# Nanobody variants against a Streptomyces anti-sigma factor antagonist

The surface this nanobody covers on its target, an anti-sigma factor antagonist from Streptomyces, combines a strand near the N-terminus with a neighbouring helical face. The strand offers backbone hydrogen bonds and nonpolar side chains, while the helical face carries a proline, a tryptophan, a cysteine and several acidic residues.

Target sequence: MSTSRFMIESVGADRVLVLRGELDIEAGPWLACAAEDAVEQGWDRLVLDCRQVSFCDSSGLNTLLRLRAVTSRAGVPLVLADPPRSMRHVLRITETDRVLTLTDTLEEALGRRPEEASDSPEPGA

Starting nanobody sequence: EVQLVESGGGLVQPGGSLRLSCAASGRTFSIEIIAWYRQAPGKGRELVAGIASGGDIIYADSVKGRFTISRDNAKNTLYLQMNSLRPEDTAVYYCAAREKDPDRGGQSLRSRFDYWGQGTLVTVSS

Co-folded model of the target and the binder:
């Protein structure tokens, strides 16, 4: 696998960015683009599908933390779905797993809505 | 400053092919991302495919396997080869470019696609 590939899709109200290959400094532009898209178009949540990530270094981690800070300020939750064991290990030893939201599976990320009906569209007037 | 000019749109039957071109000029060395967006009538603009300066490519799921993005750096031209076209691909296709982030500290997520072309219409219809 010589070049990272990214895929963007919509599942319900969630925006999903599928990551393949190395999560390093080269991933930054597309992570930023996906975050801007999720905020600008009003998606409820940005989900990073991490199942096919092969490697994550300190640059990749820093990018994820910056992305979380930016999406959190915009009110768009960031969820990392199903990171492979090697990525989970890096997140754990750096204690980054304490500040990022992880799920064990992509289905869990897409099914766990913190509050789907909280904003009743109307208080009536 | 960067200028973007699209070409190659037209009317095509389902299953057909088109190749879109986006010629970039100006200070193209500052481009971090160059991409194709599309907007169907009554819908929002959506990312179709893009290339980052480092070579990483993204596709929308709806076009994966049918569309291929590429660029010719010597000509500063971005291409979108569209195969197996479907009626739902009907849209105005826009070329867009984003300059490298001058380190804004991640404070704003507002779109930073600074430059947009005029668009080229693709109609897929029998």
């Amino acid at each position: 696998m010589s070049t990272s590939r990214f895929m963007i899709e919509s599942v319900g109200a969630d925006r999903v960015l599928v990551l393949r290959g190395e999560l390093d400094i080269e991933a930054g532009p597309w992570l930023a683009c996906a975050a801007e898209d999720a905020v600008e178009q009003g998606w409820d949540r940005l989900v990073l599908d991490c199942r096919q990530v092969s490697f994550c270094d300190s640059s990749g981690l820093n990018t994820l933390l910056r992305l979380r800070a930016v999406t959190s300020r915009a009110g768009v939750p960031l969820v990392l779905a199903d990171p492979p064991r090697s990525m989970r290990h890096v997140l754990r030893i750096t204690e980054t797993d304490r500040v990022l939201t992880l799920t064990d599976t992509l289905e869990e990320a897409l099914g766990r809505r913190p509050e789907e009906a909280s904003d009743s569209p109307e208080p009536g007037a | 400053e960067v200028q973007l000019v699209e070409s190659g749109g037209g009317l095509v039957q389902p299953g057909g092919s088109l190749r879109l071109s986006c010629a970039a000029s100006g200070r193209t060395f500052s481009i971090e991302i160059i991409a194709w967006y599309r907007q169907a009538p009554g819908k929002g603009r959506e990312l179709v495919a893009g290339i980052a300066s480092g070579g990483d490519i993204i596709y929308a799921d709806s076009v994966k396997g049918r569309f291929t993005i590429s660029r010719d750096n010597a000509k500063n031209t971005l291409y979108l080869q569209m195969n197996s076209l479907r009626p739902e691909d009907t849209a105005v296709y826009y070329c867009a470019a984003r300059e490298k982030d001058p380190d804004r500290g991640g404070q704003s997520l507002r779109s930073r696609f600074d430059y947009w072309g005029q668009g080229t219409l693709v109609t897929v219809s029998s």

All structures and binding outcomes described here are computed predictions, and none should be taken as an experimental result. Residues are numbered sequentially along each chain, without an antibody numbering scheme. Each variant makes one replacement in the incumbent, the best design so far, and is compared with it.

1. What does I33L do in CDR1, where the binder's Ile33 rests against the target's Pro29 and Trp30? The variant ranks better and becomes the incumbent, so Leu33 is carried forward. Leucine touches the same two helix residues, and elsewhere binder Ile57 gains a contact with target Ser2. Leucine is as large as isoleucine but branches farther from the backbone, which may let it sit more comfortably against the two rings.

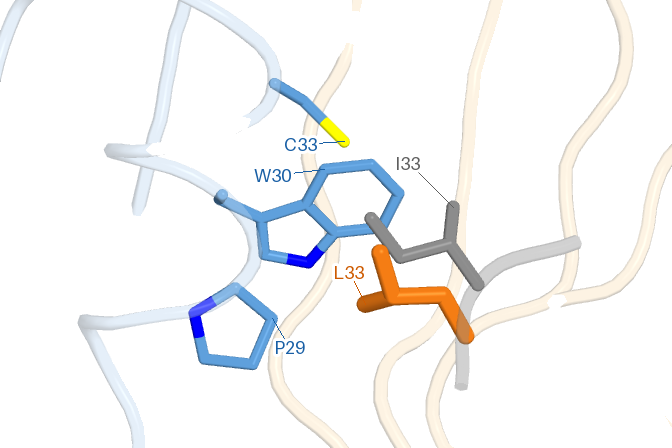
I33L beside target Pro29, Trp30 and Cys33, with the old side chain in gray, the new one in orange and target residues in blue. Here and below, any dashes link polar atoms that lie close in one sampled model; only those that persist from model to model count as bonds in the text.

2. How does R110N fare, given that Arg110 in the binder's CDR3 only grazes target Glu36? It ranks far worse than the incumbent. The nanobody can no longer be placed on the target with confidence, and so light a contact does not explain that. Arginine may help through its positive charge near an acidic helix, or by supporting the shape of CDR3.

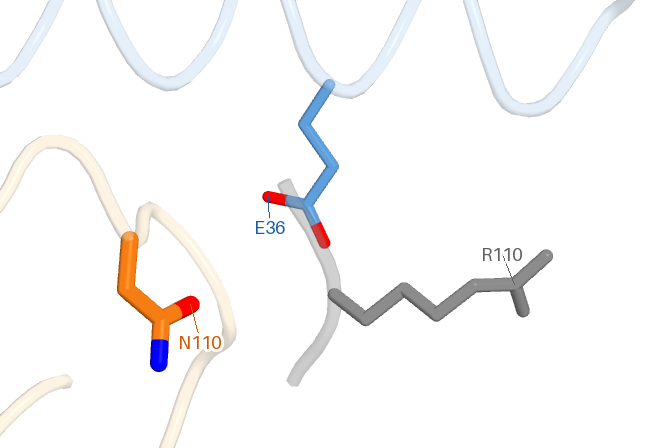
R110N laid onto the earlier design's pose, with target Glu36.

3. Binder Leu33 lies against target Pro29 and Trp30, so what follows from L33N? This variant ranks far worse, and Leu33 stays. No dependable binding arrangement is predicted. Asparagine resembles leucine in outline but ends in a polar amide, which probably gives up hydrogen bonds to water without finding good partners on these largely nonpolar rings.

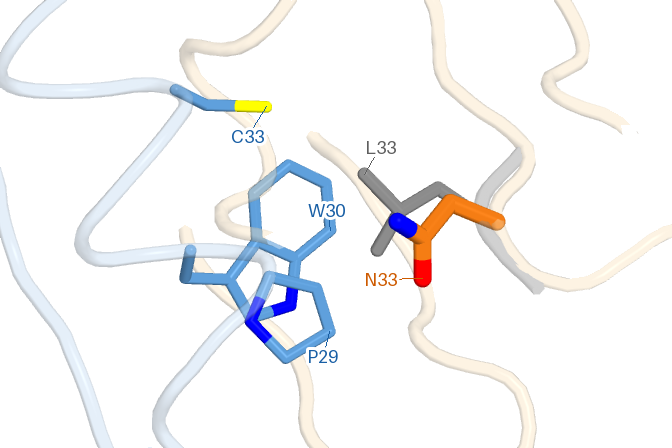
L33N overlaid on the earlier design's pose, with target Pro29, Trp30 and Cys33.

4. What happens with D56R in CDR2? The binder's Asp56 touches target Arg5 and Phe6, forms a salt bridge with Arg5 and has a backbone hydrogen bond to Trp30. Reversing its charge gives a far worse ranking, and the incumbent stands. The modelled complex is too uncertain to show new contacts. A likely cause is that a long, positive side chain turns attraction to Arg5 into repulsion.

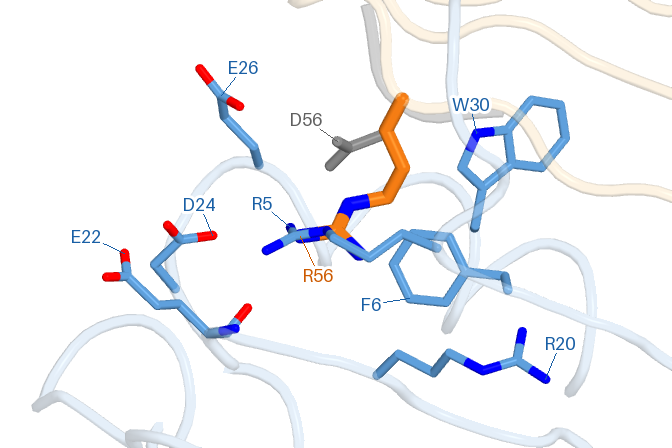
D56R laid onto the earlier design's pose, among target residues including Arg5, Phe6 and Trp30.

5. What is the effect of I57Y, one step along CDR2? Binder Ile57 contacts target Ser2 and Ser4, has a backbone hydrogen bond to Ser4, and pairs its main chain with those of Arg5 and Phe6. With tyrosine the design ranks far worse and is set aside. Its position on the target is unresolved. Isoleucine suits an extended backbone, and a bulky aromatic ring may disturb the close fit that this pairing needs.

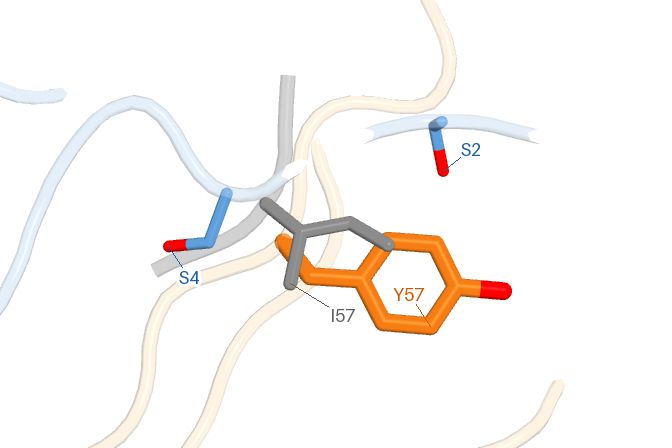
I57Y with target Ser2 and Ser4.

6. How does D56Y compare, putting a neutral ring where binder Asp56 meets target Phe6 and Trp30 and forms its salt bridge with Arg5? It ranks far worse, so Asp56 is kept. The prediction settles on no reliable complex. Tyrosine and arginine both remove the negative charge and add bulk, which suggests that the position needs a short acidic residue, although these variants cannot separate charge from size.

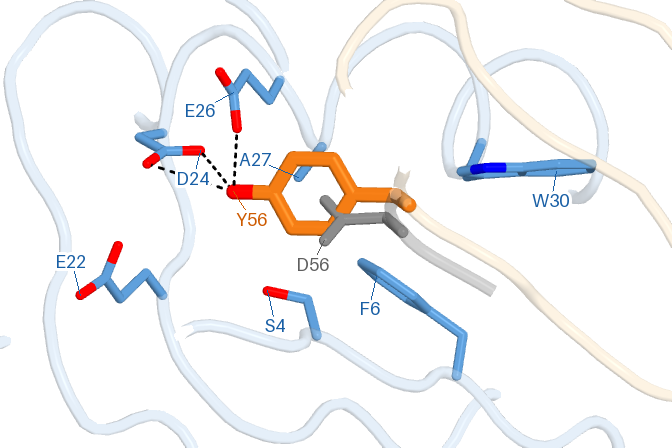
D56Y among target residues including Ser4, Phe6, Glu26 and Trp30.

7. What comes of I57V, which trims one carbon from the binder residue that touches target Ser2 and Ser4 and pairs with the backbone of Arg5 and Phe6? Small as the change is, the variant ranks far worse, and Ile57 remains. Valine still touches Ser4 and bonds to the Arg5 backbone, but the Ser2 contact and the hydrogen bonds to Ser4 and Phe6 are gone. Taken with the tyrosine result, this suggests that isoleucine's particular size and shape help align CDR2 with the target strand.

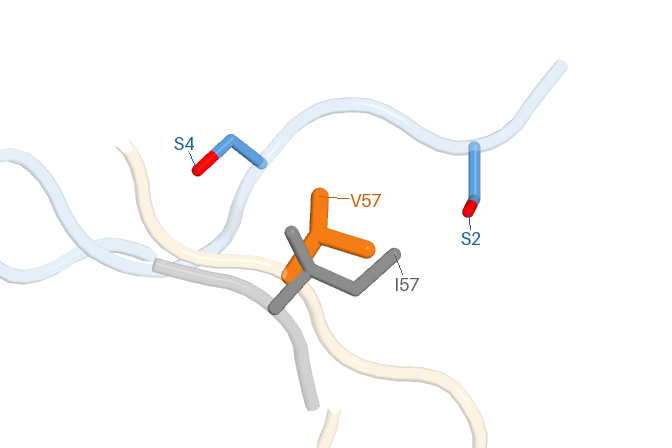
I57V with target Ser2 and Ser4.

8. Where does I34Y rank, when Ile34 in the binder's CDR1 makes only glancing contact with target Trp30? It ranks worse than the incumbent and is not kept. Tyrosine hardly reaches Trp30 either. Elsewhere, binder Arg112 gains a salt bridge with target Glu40, while binder Ile57 loses its contact with Ser2. These shifts do not clearly explain the result; the larger ring may instead disturb the nanobody's own packing.

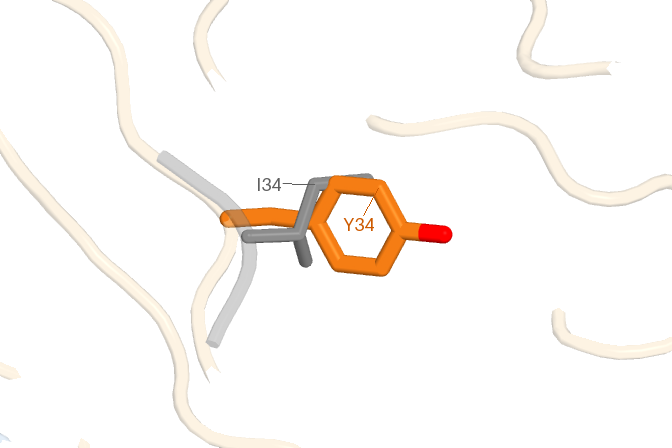
I34Y, with no target residue close enough to be drawn.

9. What does G50E bring to CDR2, where binder Gly50 just brushes target Trp30? The ranking is far worse, and glycine stays. There is no trustworthy placement from which to read contacts. Glycine's lack of a side chain probably leaves room for the tryptophan, whereas glutamate would put both bulk and charge beside the ring.

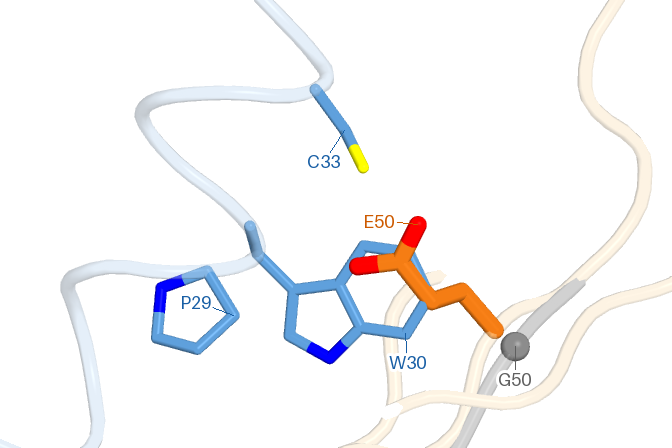
G50E overlaid on the earlier design's pose, with target Pro29, Trp30 and Cys33.

10. Binder Ile58 in CDR2 nestles among Phe6 and Ile8 of the target strand and Trp30 of the helix, so how does I58V do? It ranks far worse, leaving the incumbent unchanged. How this variant would sit on the target is uncertain. Valine keeps the branching and nonpolar character, but it may be too short to fill the space between strand and helix.

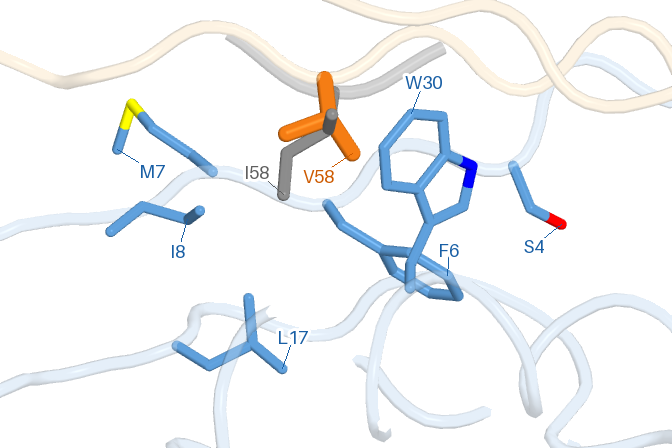
I58V among target residues including Phe6, Ile8, Leu17 and Trp30.

11. What about I58W, which offers a much larger side chain to the same target residues, Phe6, Ile8 and Trp30? This too ranks far worse, and the binder keeps Ile58. No convincing bound arrangement emerges. The rigid double ring is probably too big for the space. With both a smaller and a larger replacement disfavored, shape seems to matter here as well as hydrophobicity.

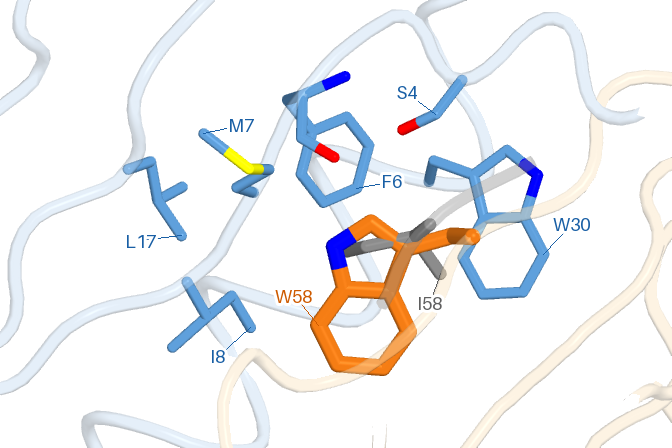
I58W among target residues including Phe6, Ile8, Leu17 and Trp30.

12. What results from L109D in CDR3, where binder Leu109 leans on Glu36 and Val70 in the target's helices? The variant ranks far worse and is dropped. Its predicted interface is too doubtful to describe. Aspartate would remove a nonpolar partner for Val70 and bring a negative charge near Glu36, and either could account for the outcome.

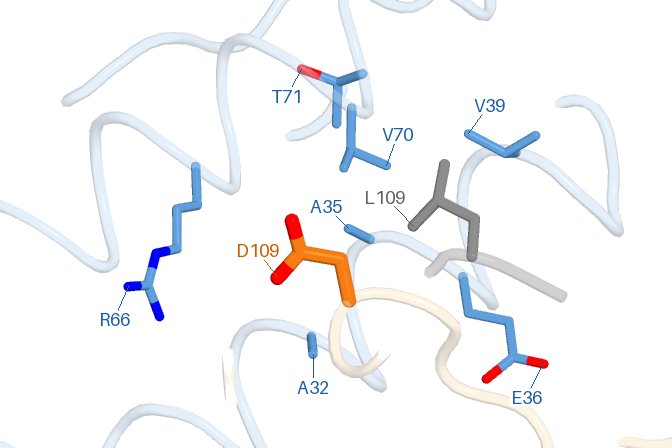
L109D laid onto the earlier design's pose, among target residues including Glu36, Val39, Arg66 and Val70.

13. How does the design respond to A35I in CDR1, where binder Ala35 scarcely touches target Trp30? It ranks far worse, so alanine is retained. The prediction gives no clear docking position. As at binder position 50, the light contact may reflect a tight space, in which a larger side chain would crowd the tryptophan or neighbouring nanobody residues.

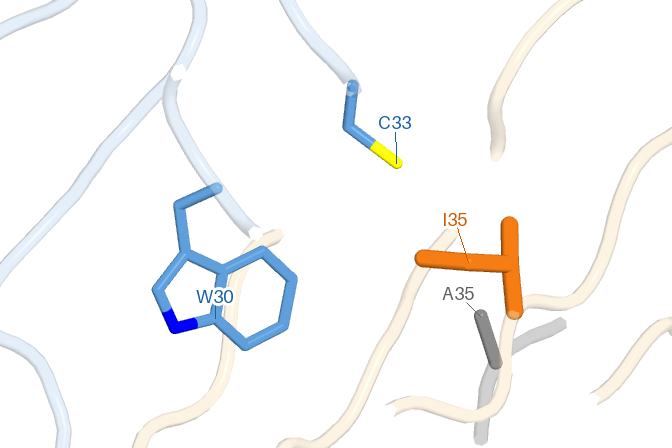
A35I with target Trp30 and Cys33.

14. What does G55F change in CDR2, where binder Gly55 has only a marginal contact with target Ser2? Against the incumbent it ranks far worse, and Gly55 stays. The variant has no well-defined place on the target, a result the original contact does little to explain. Glycine can adopt backbone angles that are strained for other residues, so it may allow the turn that positions binder Asp56, Ile57 and Ile58.

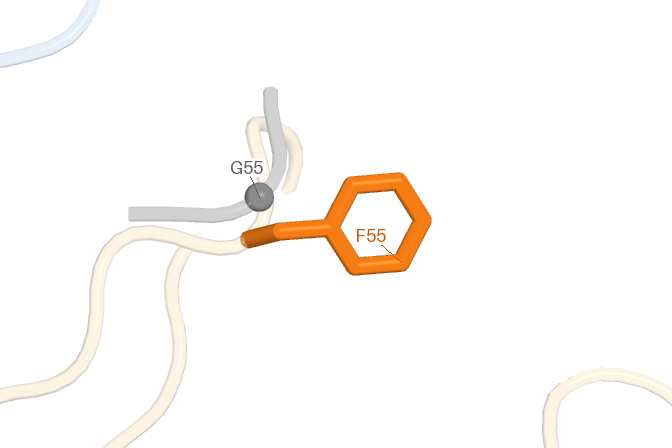
G55F, with no target residue near enough to be shown.

15. What happens with F29S in CDR1, where binder Phe29 has no consistent contact with the target? The variant ranks better and takes over as the incumbent. Serine makes no consistent contact either, and binder Ile57 loses its touch on target Ser2, so that contact appears dispensable. The contacts do not explain the gain, though removing the large ring may change how CDR1 settles.

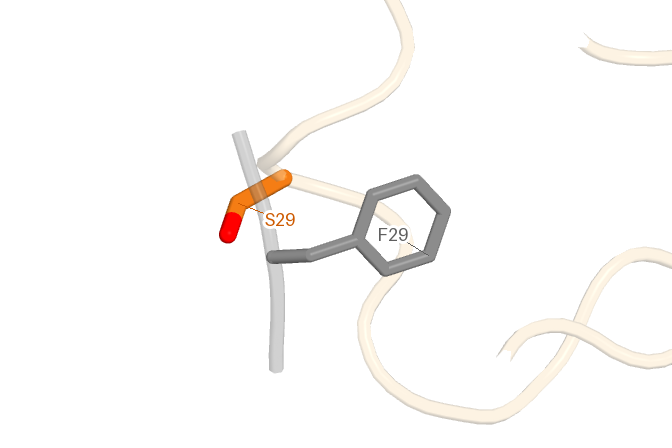
F29S, with no target residue close enough to be drawn.

The best design overall is F29S/I33L. It ranks far better than the starting nanobody, and its interface is predicted with moderate confidence.

Final nanobody sequence: EVQLVESGGGLVQPGGSLRLSCAASGRTSSIELIAWYRQAPGKGRELVAGIASGGDIIYADSVKGRFTISRDNAKNTLYLQMNSLRPEDTAVYYCAAREKDPDRGGQSLRSRFDYWGQGTLVTVSS

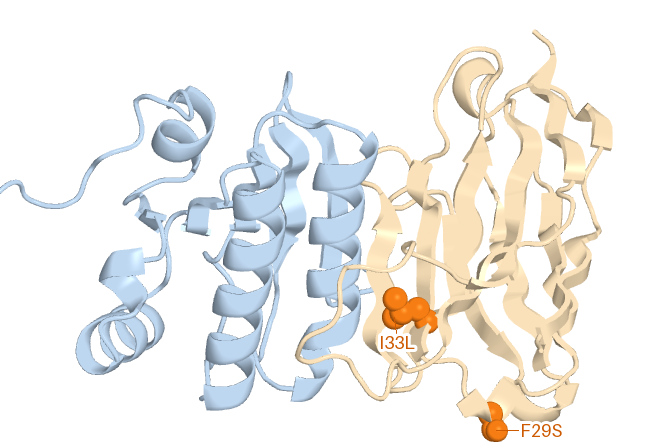
The whole final complex, with the target in pale blue, the binder in pale orange and the side chains changed by F29S/I33L as orange spheres.

The predictions favor a binder that pairs with the target's N-terminal strand and surrounds Trp30 with closely fitted nonpolar side chains. Binder Ile57, Tyr59 and Asp61 supply main-chain hydrogen bonds along target Arg5, Phe6 and Ile8. Among the residues compared, isoleucine is preferred at binder positions 57 and 58, and aspartate at 56, opposite target Arg5. Leucine at binder position 33 suits target Pro29 and Trp30, with binder Glu32 and Ala52 also touching this patch.

Along the acidic helix, the favored design combines positive charge with nonpolar contact. Binder Arg98 forms a salt bridge with target Glu36, binder Arg112 does so with Asp37 and Glu40, and binder Phe113 covers Cys33, although no variant tests these three positions. The rankings do support a nonpolar leucine at binder position 109, against target Val70, and arginine at 110. Away from the interface, they prefer serine to phenylalanine at binder position 29.

The replacements that the predictions disfavor in the binder are a polar residue at 33, a bulky nonacidic one at 56, a change of size at 57 or 58, and an acid at 109. They also argue against enlarging Ile34, Ala35, Gly50 or Gly55, since a residue that hardly touches the target does not necessarily have room to grow.